The target is DNA repair protein RadC from Erysipelotrichales, a member of a widespread bacterial protein family; the chain shown may be one domain of the whole protein. The binder is a minibinder of 63 residues. All structures here are models, and the effect of each sequence change is inferred from how a structure prediction model rates the interface, not from any experiment.

Target sequence: MIKGLEQSSQPREKALLNGIESLTDEELLALLLRTGNKEQSVLDLSSTILREIQGMSGFHSITFAKLLSFKGINKAKAIGIMAALEFSKRINMHTDMNEIYDNPAKVFYHLENKMSHLSQEHFLIMILDNHNRLIAEKTLFVGSVNMSIVSAREIFREALAFNGVSIICVHNHPSGDAHPSSEDINMTQKLIELGKMMNVDIVDHIIIGRNQYYSFKAERVYSSI

Starting binder sequence: MTDEEILEAAKEALKDYYKYPGLTKRQRKQVKKMIEGIDSGFFSAYDAEEVYLMVKDRVEVFQ

Backbone model:
């Protein structure tokens, strides 16, 4: 057992030698926290936090107040973590604009973190140019009951306002089950016909569940794990 | 308006839109298919009202 020789610097040294991607989740969090507390090393504190929030996925819903509830997390550390999360979110938004969205896996990868854990149904459109590059993304409806109030008029008005050539429709199922309802199927069929009339094609409709998604174009559920 | 009046208004708007000079051949074919969808009941009165409004918005933009 290698005791204490490299423990306080081990995650940083490991990242320098092997790349940041070589770190465990605990080691990565320890780098953000920098120090532990009187009772725990920074690695032990990181392990405690991850256990309490049930792994990395717990950071999707983490709050400043929740972070402060952990012994050893002062305001500076909590803000630092919140800032790192927000920085990553903004990078993903900027990195994904102008990307080509020509298959359902790219859509799911782009929106999974934003949508798979939402407690309500959100209906979103991705507005594309003539090369299938994302030029705008708009959430048009948030509801807890059903999707029947999604307005085709609003969908196509927004697409045309951005000079969109085509769109991808996306919504989540809070249940985590990506299979389409009969209402989803009916709405999608109508939107496709309307898109042909408006010369703004519906390229696909993606339903985002938990670790799975459905593509109307492919007519199947994909597992992401 | 009654459901029947809404359905007829939407078909009338679609017939006018069919004549719109900026439509492609594909769009004109689709307009005919939309009228058939109203006649067959594929589009409800609610759907037809949305179609009516979409067509009117489109025509107003090109004035």
């Amino acid at each position: 057992m290698i005791k204490g020789l490299e423990q306080s610097s081990q995650p940083r040294e490991k990242a320098l030698l092997n790349g940041i991607e070589s770190l465990t989740d605990e080691e990565l969090l320890a780098l953000l926290l920098r120090t532990g507390n009187k009772e725990q090393s920074v690695l032990d504190l990181s392990s405690t936090i991850l256990r309490e929030i049930q792994g990395m996925s717990g950071f999707h819903s983490i709050t400043f107040a929740k972070l402060l509830s952990f012994k050893g997390i002062n305001k500076a550390k909590a803000i630092g973590i919140m800032a790192a999360l927000e920085f990553s979110k903004r990078i993903n938004m900027h990195t994904d604009m102008n990307e080509i969205y020509d298959n359902p896996a790219k859509v799911f990868y782009h929106l999974e973190n934003k949508m798979s854990h939402l407690s309500q149904e959100h209906f979103l459109i991705m507005i594309l140019d003539n090369h299938n590059r994302l030029i705008a993304e708009k959430t048009l409806f948030v509801g807890s009951v059903n999707m029947s109030i999604v307005s085709a008029r609003e969908i196509f008005r927004e697409a045309l306002a951005f000079n969109g050539v085509s769109i991808i429709c996306v919504h989540n199922h809070p249940s985590g089950d990506a299979h389409p309802s009969s209402e989803d199927i009916n709405m999608t069929q109508k939107l496709i016909e309307l898109g042909k009339m408006m010369n703004v094609d519906i390229v696909d409709h993606i339903i985002i569940g938990r670790n799975q998604y459905y593509s109307f174009k492919a007519e199947r559920v994909y597992s992401s794990i | 308006m009654t459901d029947e009046e809404i359905l007829e208004a939407a078909k009338e708007a679609l017939k006018d839109y069919y004549k719109y000079p900026g439509l492609t051949k594909r769009q004109r074919k689709q307009v005919k298919k939309m009228i058939e969808g109203i006649d067959s009941g594929f589009f409800s009165a609610y759907d037809a009202e949305e179609v009516y409004l979409m067509v009117k918005d489109r025509v107003e933009v090109f004035q």

The site on the target combines two helical stretches, A152 to F156 and Q189 to M198, with loop residues such as S151, N199 and D201. It is mixed in character. M197, M198, L194 and F156 offer greasy surface, while R153, K190, E193, K196 and D201 surround it with charge.

The starting binder meets this site with helix 2, helix 3 and the loop between them. On helix 2, R26 forms a salt bridge with target D201, Q27 and Q30 hydrogen-bond to the target's backbone, and K33 pairs with E193. In the loop, F42 and F43 lie against K190. On helix 3, D47 pairs with K190, E50 hydrogen-bonds to S151 and to the backbone of A152 and R153, and M54 sits among A152, R153, F156, L194 and M198. This is the first working design.

## Variant 1: D57E

The mutation D57E lengthens an acidic side chain on helix 3. In the working design, D57 forms a salt bridge with target R153. The change is predicted to be neutral, and the working design stays as it is. E57 keeps the bridge to R153 and adds one to R157. The extra reach probably brings little because the essential charge pairing was already present.

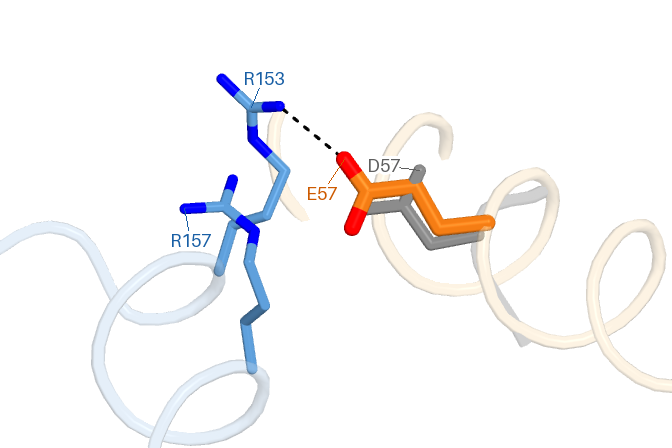
Close-up of D57E, with the old side chain in gray, the new one in orange and target residues R153 and R157 in blue. Each close-up shows one of several predicted models, with close polar atoms joined by dashes; the text follows the consensus of the predictions, so the two can differ.

## Variant 2: F43M

F43, in the loop before helix 3, rests against target K190. The mutation F43M replaces its aromatic ring with a flexible, unbranched side chain. The calculation strongly disfavors it, and F43 is retained. The model no longer settles on a reliable placement, so no new contacts can be read. A likely reason is the loss of the flat aromatic surface beside the lysine.

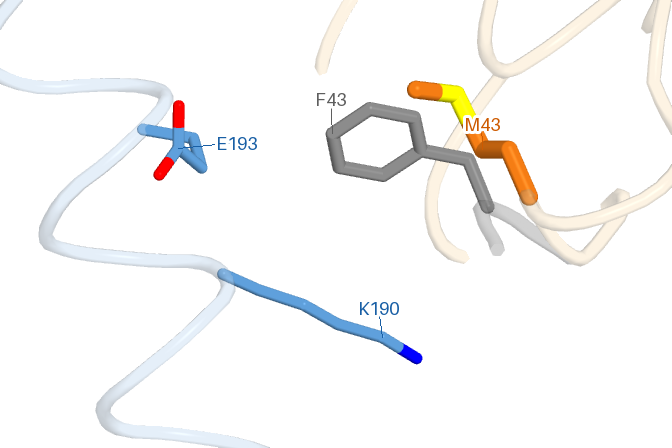
Close-up of F43M, laid onto the earlier design's pose, near target residues K190 and E193.

## Variant 3: R26K

R26 on helix 2 forms a salt bridge with target D201. The mutation R26K preserves the positive charge but changes the group that carries it. The variant comes out behind in the prediction, by a plain margin, and R26 stays. K26 makes no lasting contact with the target. Lysine's shorter side chain may not span the distance to D201 that arginine does.

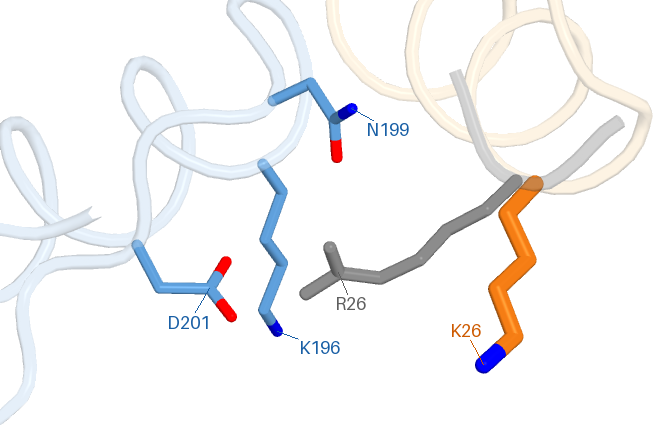
Close-up of R26K, with target residues K196, N199 and D201.

## Variant 4: D57P

Position 57 is changed again, this time by D57P, which removes the acid that pairs with target R153. The variant is predicted to be neutral and is not carried forward. P57 touches nothing on the target, but the binder's E50 now forms a salt bridge with R153. That new pairing may compensate for the lost one.

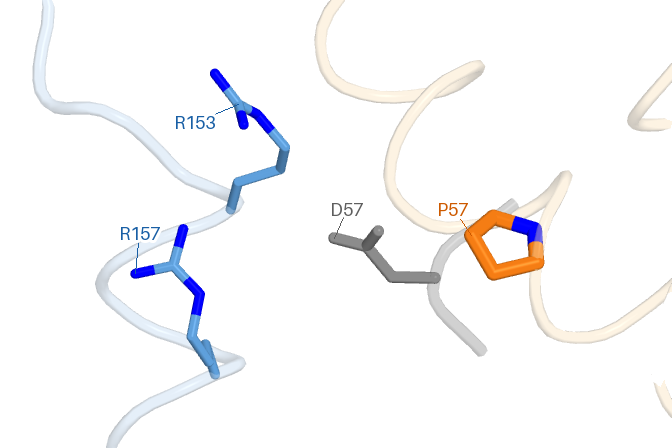
Close-up of D57P, with target residues R153 and R157.

## Variant 5: R26S, F42D, F43Q

Three mutations come together. R26S removes the partner of target D201, F42D replaces a ring that lies on Q189 and K190, and F43Q replaces the ring beside K190. The modelled interface deteriorates greatly, and the working design is unchanged. No trustworthy pose remains to show what the new residues do. The set strips out two aromatic side chains and a charge pair at once, which plausibly explains the collapse, though the shares cannot be separated.

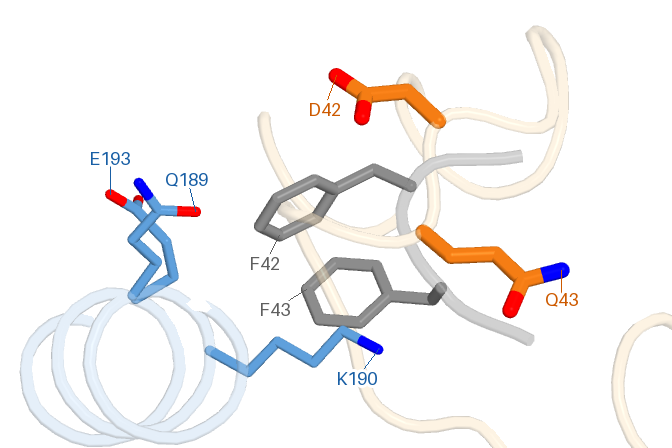
Close-up of F43Q and F42D, laid onto the earlier design's pose, near target residues Q189, K190 and E193.

## Variant 6: L14I, Y46E, R58Y

L14I and Y46E alter residues that only graze the target, at M197 and S148 respectively. R58Y alters a helix 3 residue that lies against L160. Together they are predicted to be deleterious, to a plain degree, and none is kept. I14 and E46 lose their slight contacts, whereas Y58 reaches both L160 and M198. The binder also shifts, giving up the R26 bridge to D201 and the Q27 contacts with M197 and N199. Those losses probably outweigh the gain at 58, but no single mutation can be blamed.

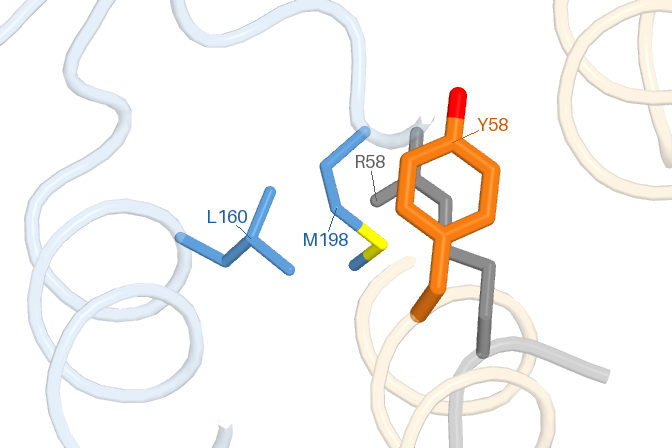
Close-up of R58Y, with target residues L160 and M198.

## Variant 7: L14A

Here L14 on helix 1, which just reaches target M197, is changed alone. L14A cuts the side chain down to a single methyl group. The calculation disfavors it by a large margin, so L14 remains. The binder moves on the target, and R26 exchanges its salt bridge for a hydrogen bond to the backbone of G164, while Q27 loses M197 and N199. So slight a direct contact hardly accounts for the size of the drop; L14 may matter more for packing within the binder.

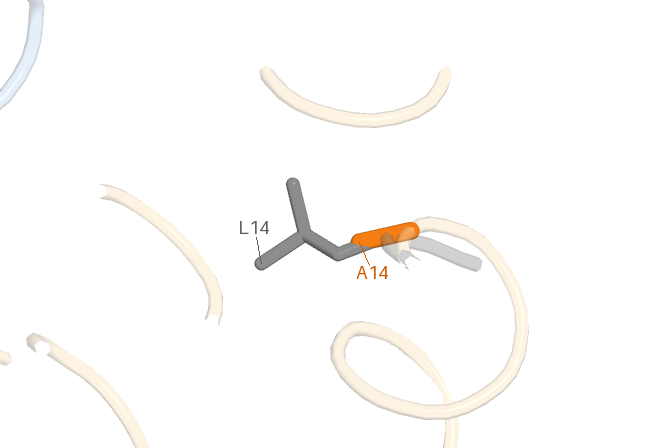
Close-up of L14A, with the old binder laid onto the new pose and no target residue near enough to draw.

## Variant 8: Y17T

Y17, one turn further along helix 1, also makes only marginal contact with M197. The mutation Y17T puts a small, partly polar residue there. The variant is predicted to be deleterious, plainly though not drastically, and Y17 stays. T17 does not reach the target, and the shifted pose again lacks the R26 bridge to D201 and the Q27 contacts. The lost bulk beside M197 is a plausible cause.

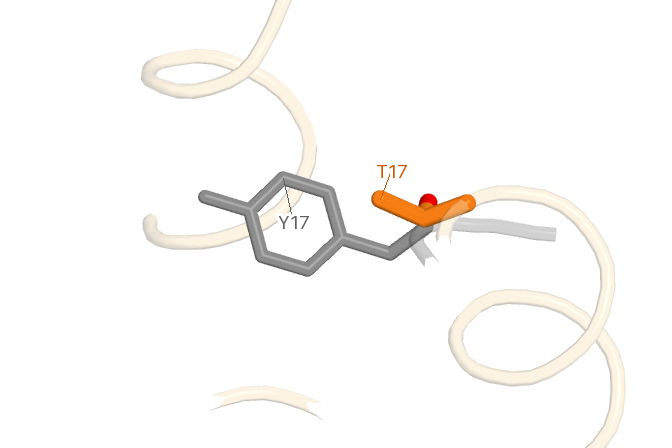
Close-up of Y17T, with the old binder laid onto the new pose and no target residue near enough to draw.

## Variant 9: M54R

M54 occupies the greasy center of the site, touching A152, R153, F156, L194 and M198. The mutation M54R introduces a long, positively charged side chain. The modelled interface deteriorates sharply, and M54 is kept. The predicted placement is too uncertain to assign contacts to R54. A charge among largely nonpolar neighbors, with target R153 close by, is a likely cause.

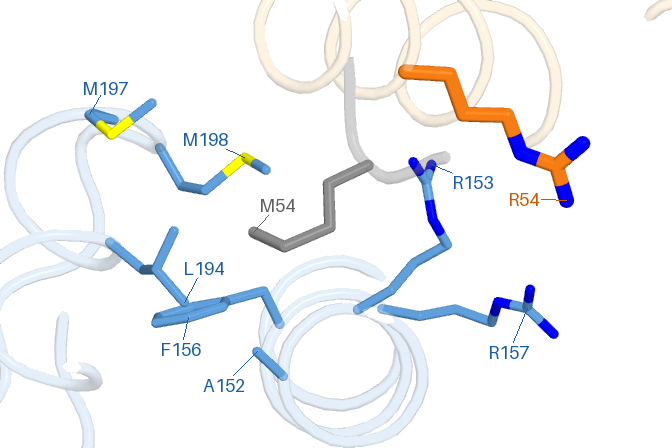
Close-up of M54R, with target residues A152, R153, F156, R157, L194, M197 and M198.

## Variant 10: L14F

Position 14 now receives a larger residue through L14F, again replacing a leucine at the edge of M197. This variant falls far behind in the prediction, and L14 is retained. The model gives no dependable pose from which to read F14's surroundings. Since alanine also fails badly here, the position appears sensitive to size in both directions.

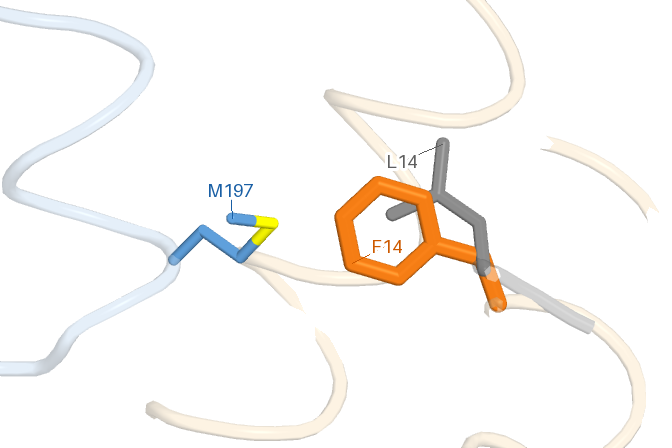
Close-up of L14F, laid onto the earlier design's pose, near target residue M197.

## Variant 11: F42G, E50P, D57F

F42G removes the ring over Q189 and K190. E50P removes the acid that hydrogen-bonds to S151 and to the backbone of A152 and R153, and D57F replaces the partner of R153. The combination is predicted to be strongly deleterious, and the working design stands. The binding pose is lost from the prediction. Proline and phenylalanine cannot replace the acids' polar contacts, which may contribute, but the three effects remain entangled.

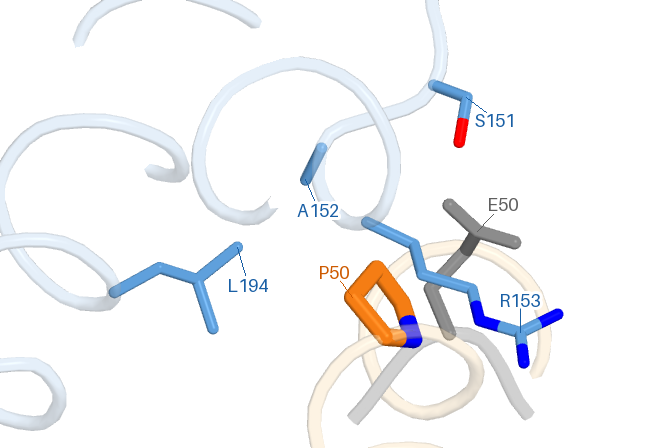
Close-up of E50P, laid onto the earlier design's pose, near target residues S151, A152, R153 and L194.

## Variant 12: K33E, F42E, L53F

K33E reverses the charge that pairs with target E193, F42E swaps the ring near Q189 and K190 for an acid, and L53F enlarges a side chain lying on R153. The calculation heavily disfavors the set, and nothing is carried forward. Its pose cannot be trusted in detail. An acid at 33 would face E193 with like charge, a probable liability, although the other two mutations may share the cost.

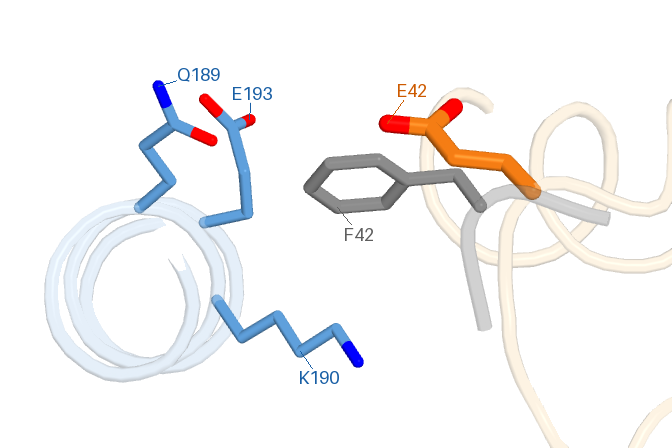
Close-up of F42E, laid onto the earlier design's pose, near target residues Q189, K190 and E193.

## Variant 13: R26H, Q27E, D57L

R26H changes the partner of D201, Q27E changes a side chain that hydrogen-bonds to the backbone of M197 and touches N199, and D57L removes the partner of R153. The modelled interface deteriorates by a large margin, leaving the working design in place. No reliable contacts emerge. Q27E adds negative charge on the side of the site where D201 lies, which may hurt, but the result belongs to all three mutations.

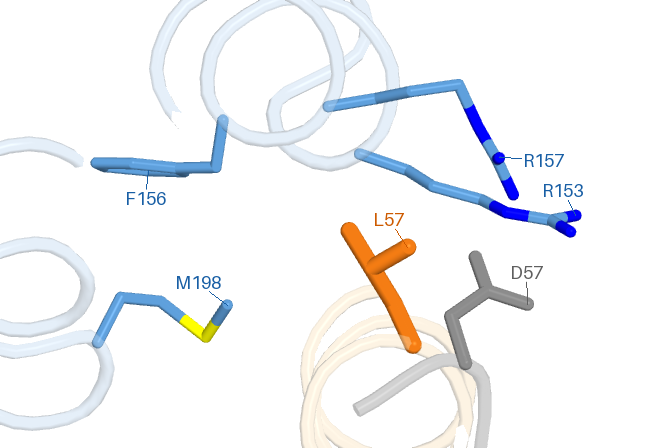
Close-up of D57L, with target residues R153, F156, R157 and M198.

## Variant 14: V51I

V51 on helix 3 makes only a glancing contact with target L194. The mutation V51I adds one carbon to this nonpolar side chain. The variant comes out ahead in the prediction, by a plain margin, and V51I enters the working design. I51 now lies firmly against L194, although V31 loses its contact with M197. The better filling of nonpolar space at L194 is the likely reason.

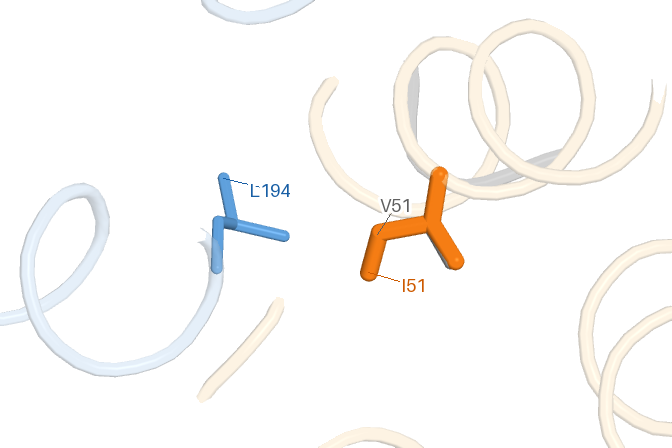
Close-up of V51I, with target residue L194.

## Variant 15: R58L

In the updated working design, R58 touches L160 and M198. The mutation R58L exchanges its charged chain for a shorter, greasy one. It is predicted to be neutral and is not adopted. L58 keeps M198 but loses L160; M54 gains M197, while Q27 drops its contacts with M197 and N199. These gains and losses may roughly cancel.

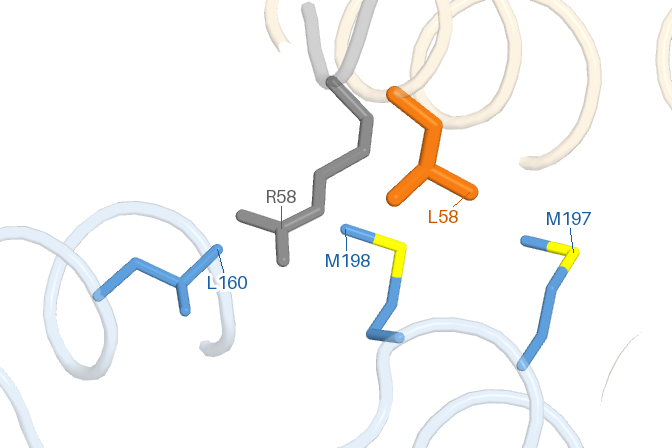
Close-up of R58L, with target residues L160, M197 and M198.

## Variant 16: Q30R, E50D, R58M

Q30 hydrogen-bonds to E193, both side chain and backbone, and lies on K196 and M197. Q30R makes it charged, E50D shortens the acid that holds S151, A152 and R153, and R58M replaces the residue over L160 and M198. The set is predicted to be highly deleterious, and the working design is unchanged. R30 turns to K196, D50 keeps only the backbone of A152, and M58 keeps M198. R26 and Q27 also lose their contacts. Positive charge beside K196 is a plausible problem, though not an isolated one.

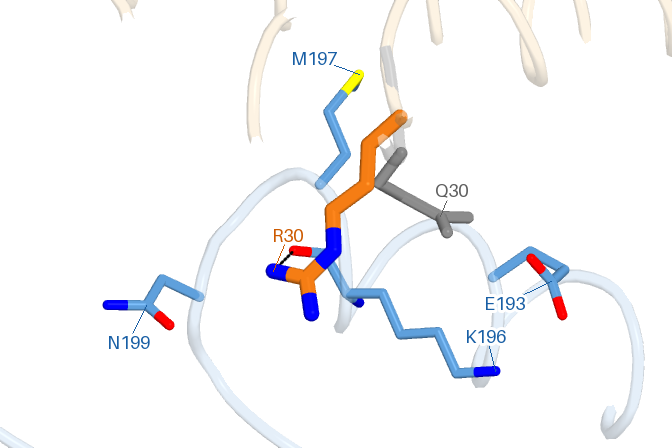
Close-up of Q30R, with target residues E193, K196, M197 and N199.

## Variant 17: D16E, Y17L, R58L

D16E alters a helix 1 residue that does not touch the target, Y17L replaces the tyrosine at the margin of M197, and R58L returns at the position over L160 and M198. The combination is favored by the calculation, by a plain margin, and all three mutations join the working design. L17 now lies against M197, M54 also gains M197, and L58 retains M198. Closer nonpolar contact around M197 probably helps. R58L alone was neutral, but the test does not separate Y17L from D16E or from their joint effect.

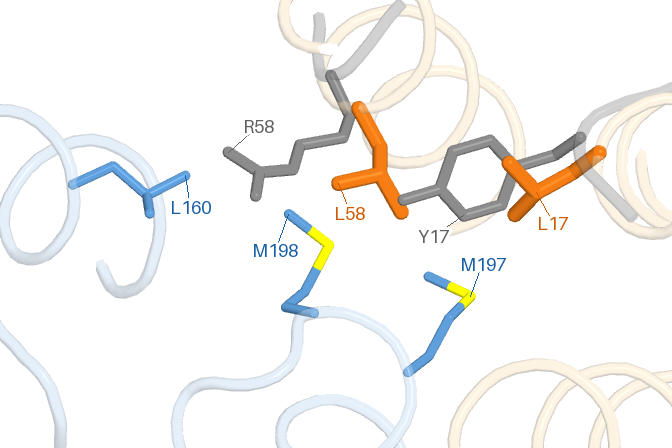
Close-up of R58L and Y17L, with target residues L160, M197 and M198.

## The resulting design

The best design overall carries D16E, Y17L, V51I and R58L, and is predicted to be far better than the starting binder. Whether it binds in reality is unknown.

Final binder sequence: MTDEEILEAAKEALKELYKYPGLTKRQRKQVKKMIEGIDSGFFSAYDAEEIYLMVKDLVEVFQ

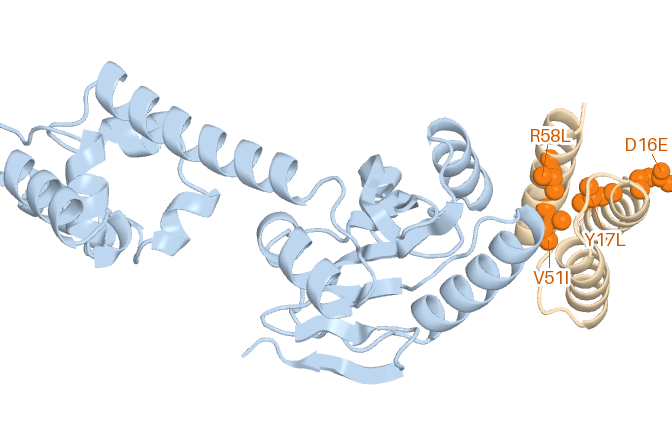
The whole final complex, with the target in pale blue, the binder in pale orange and the side chains that differ from the start as orange spheres.

## What this target wants from a binder

The predictions favor a nonpolar core framed by well-placed polar and charged groups. Around L194, M197 and M198, the binder needs fitted greasy side chains: methionine at 54, isoleucine at 51 and, less certainly, leucine at 17. Arginine at 54 is strongly disfavored. Position 14 calls for leucine, since both alanine and phenylalanine cost a great deal, perhaps through the binder's own packing.

Near K190, phenylalanine at 43 is the clearest need, because even methionine fails there. Phenylalanine at 42 looks useful too, but its replacements were tested only in groups. D47 pairs with K190 and was never varied.

At the other end, arginine at 26 suits D201 better than lysine does. Q27, Q30, K33 and E50 supply hydrogen bonds or charge pairing, and every set that changed one of them fared far worse, though none was tested alone. Keeping them is the cautious choice, as is avoiding an acid opposite E193 or added positive charge beside K196.

Helix 3 has more freedom near its end. Position 57 tolerates aspartate, glutamate or proline, so its salt bridge with R153 seems dispensable, and position 58 accepts arginine or leucine about equally. The predictions therefore favor protecting the core and its polar frame first, and then making small gains in nonpolar fit.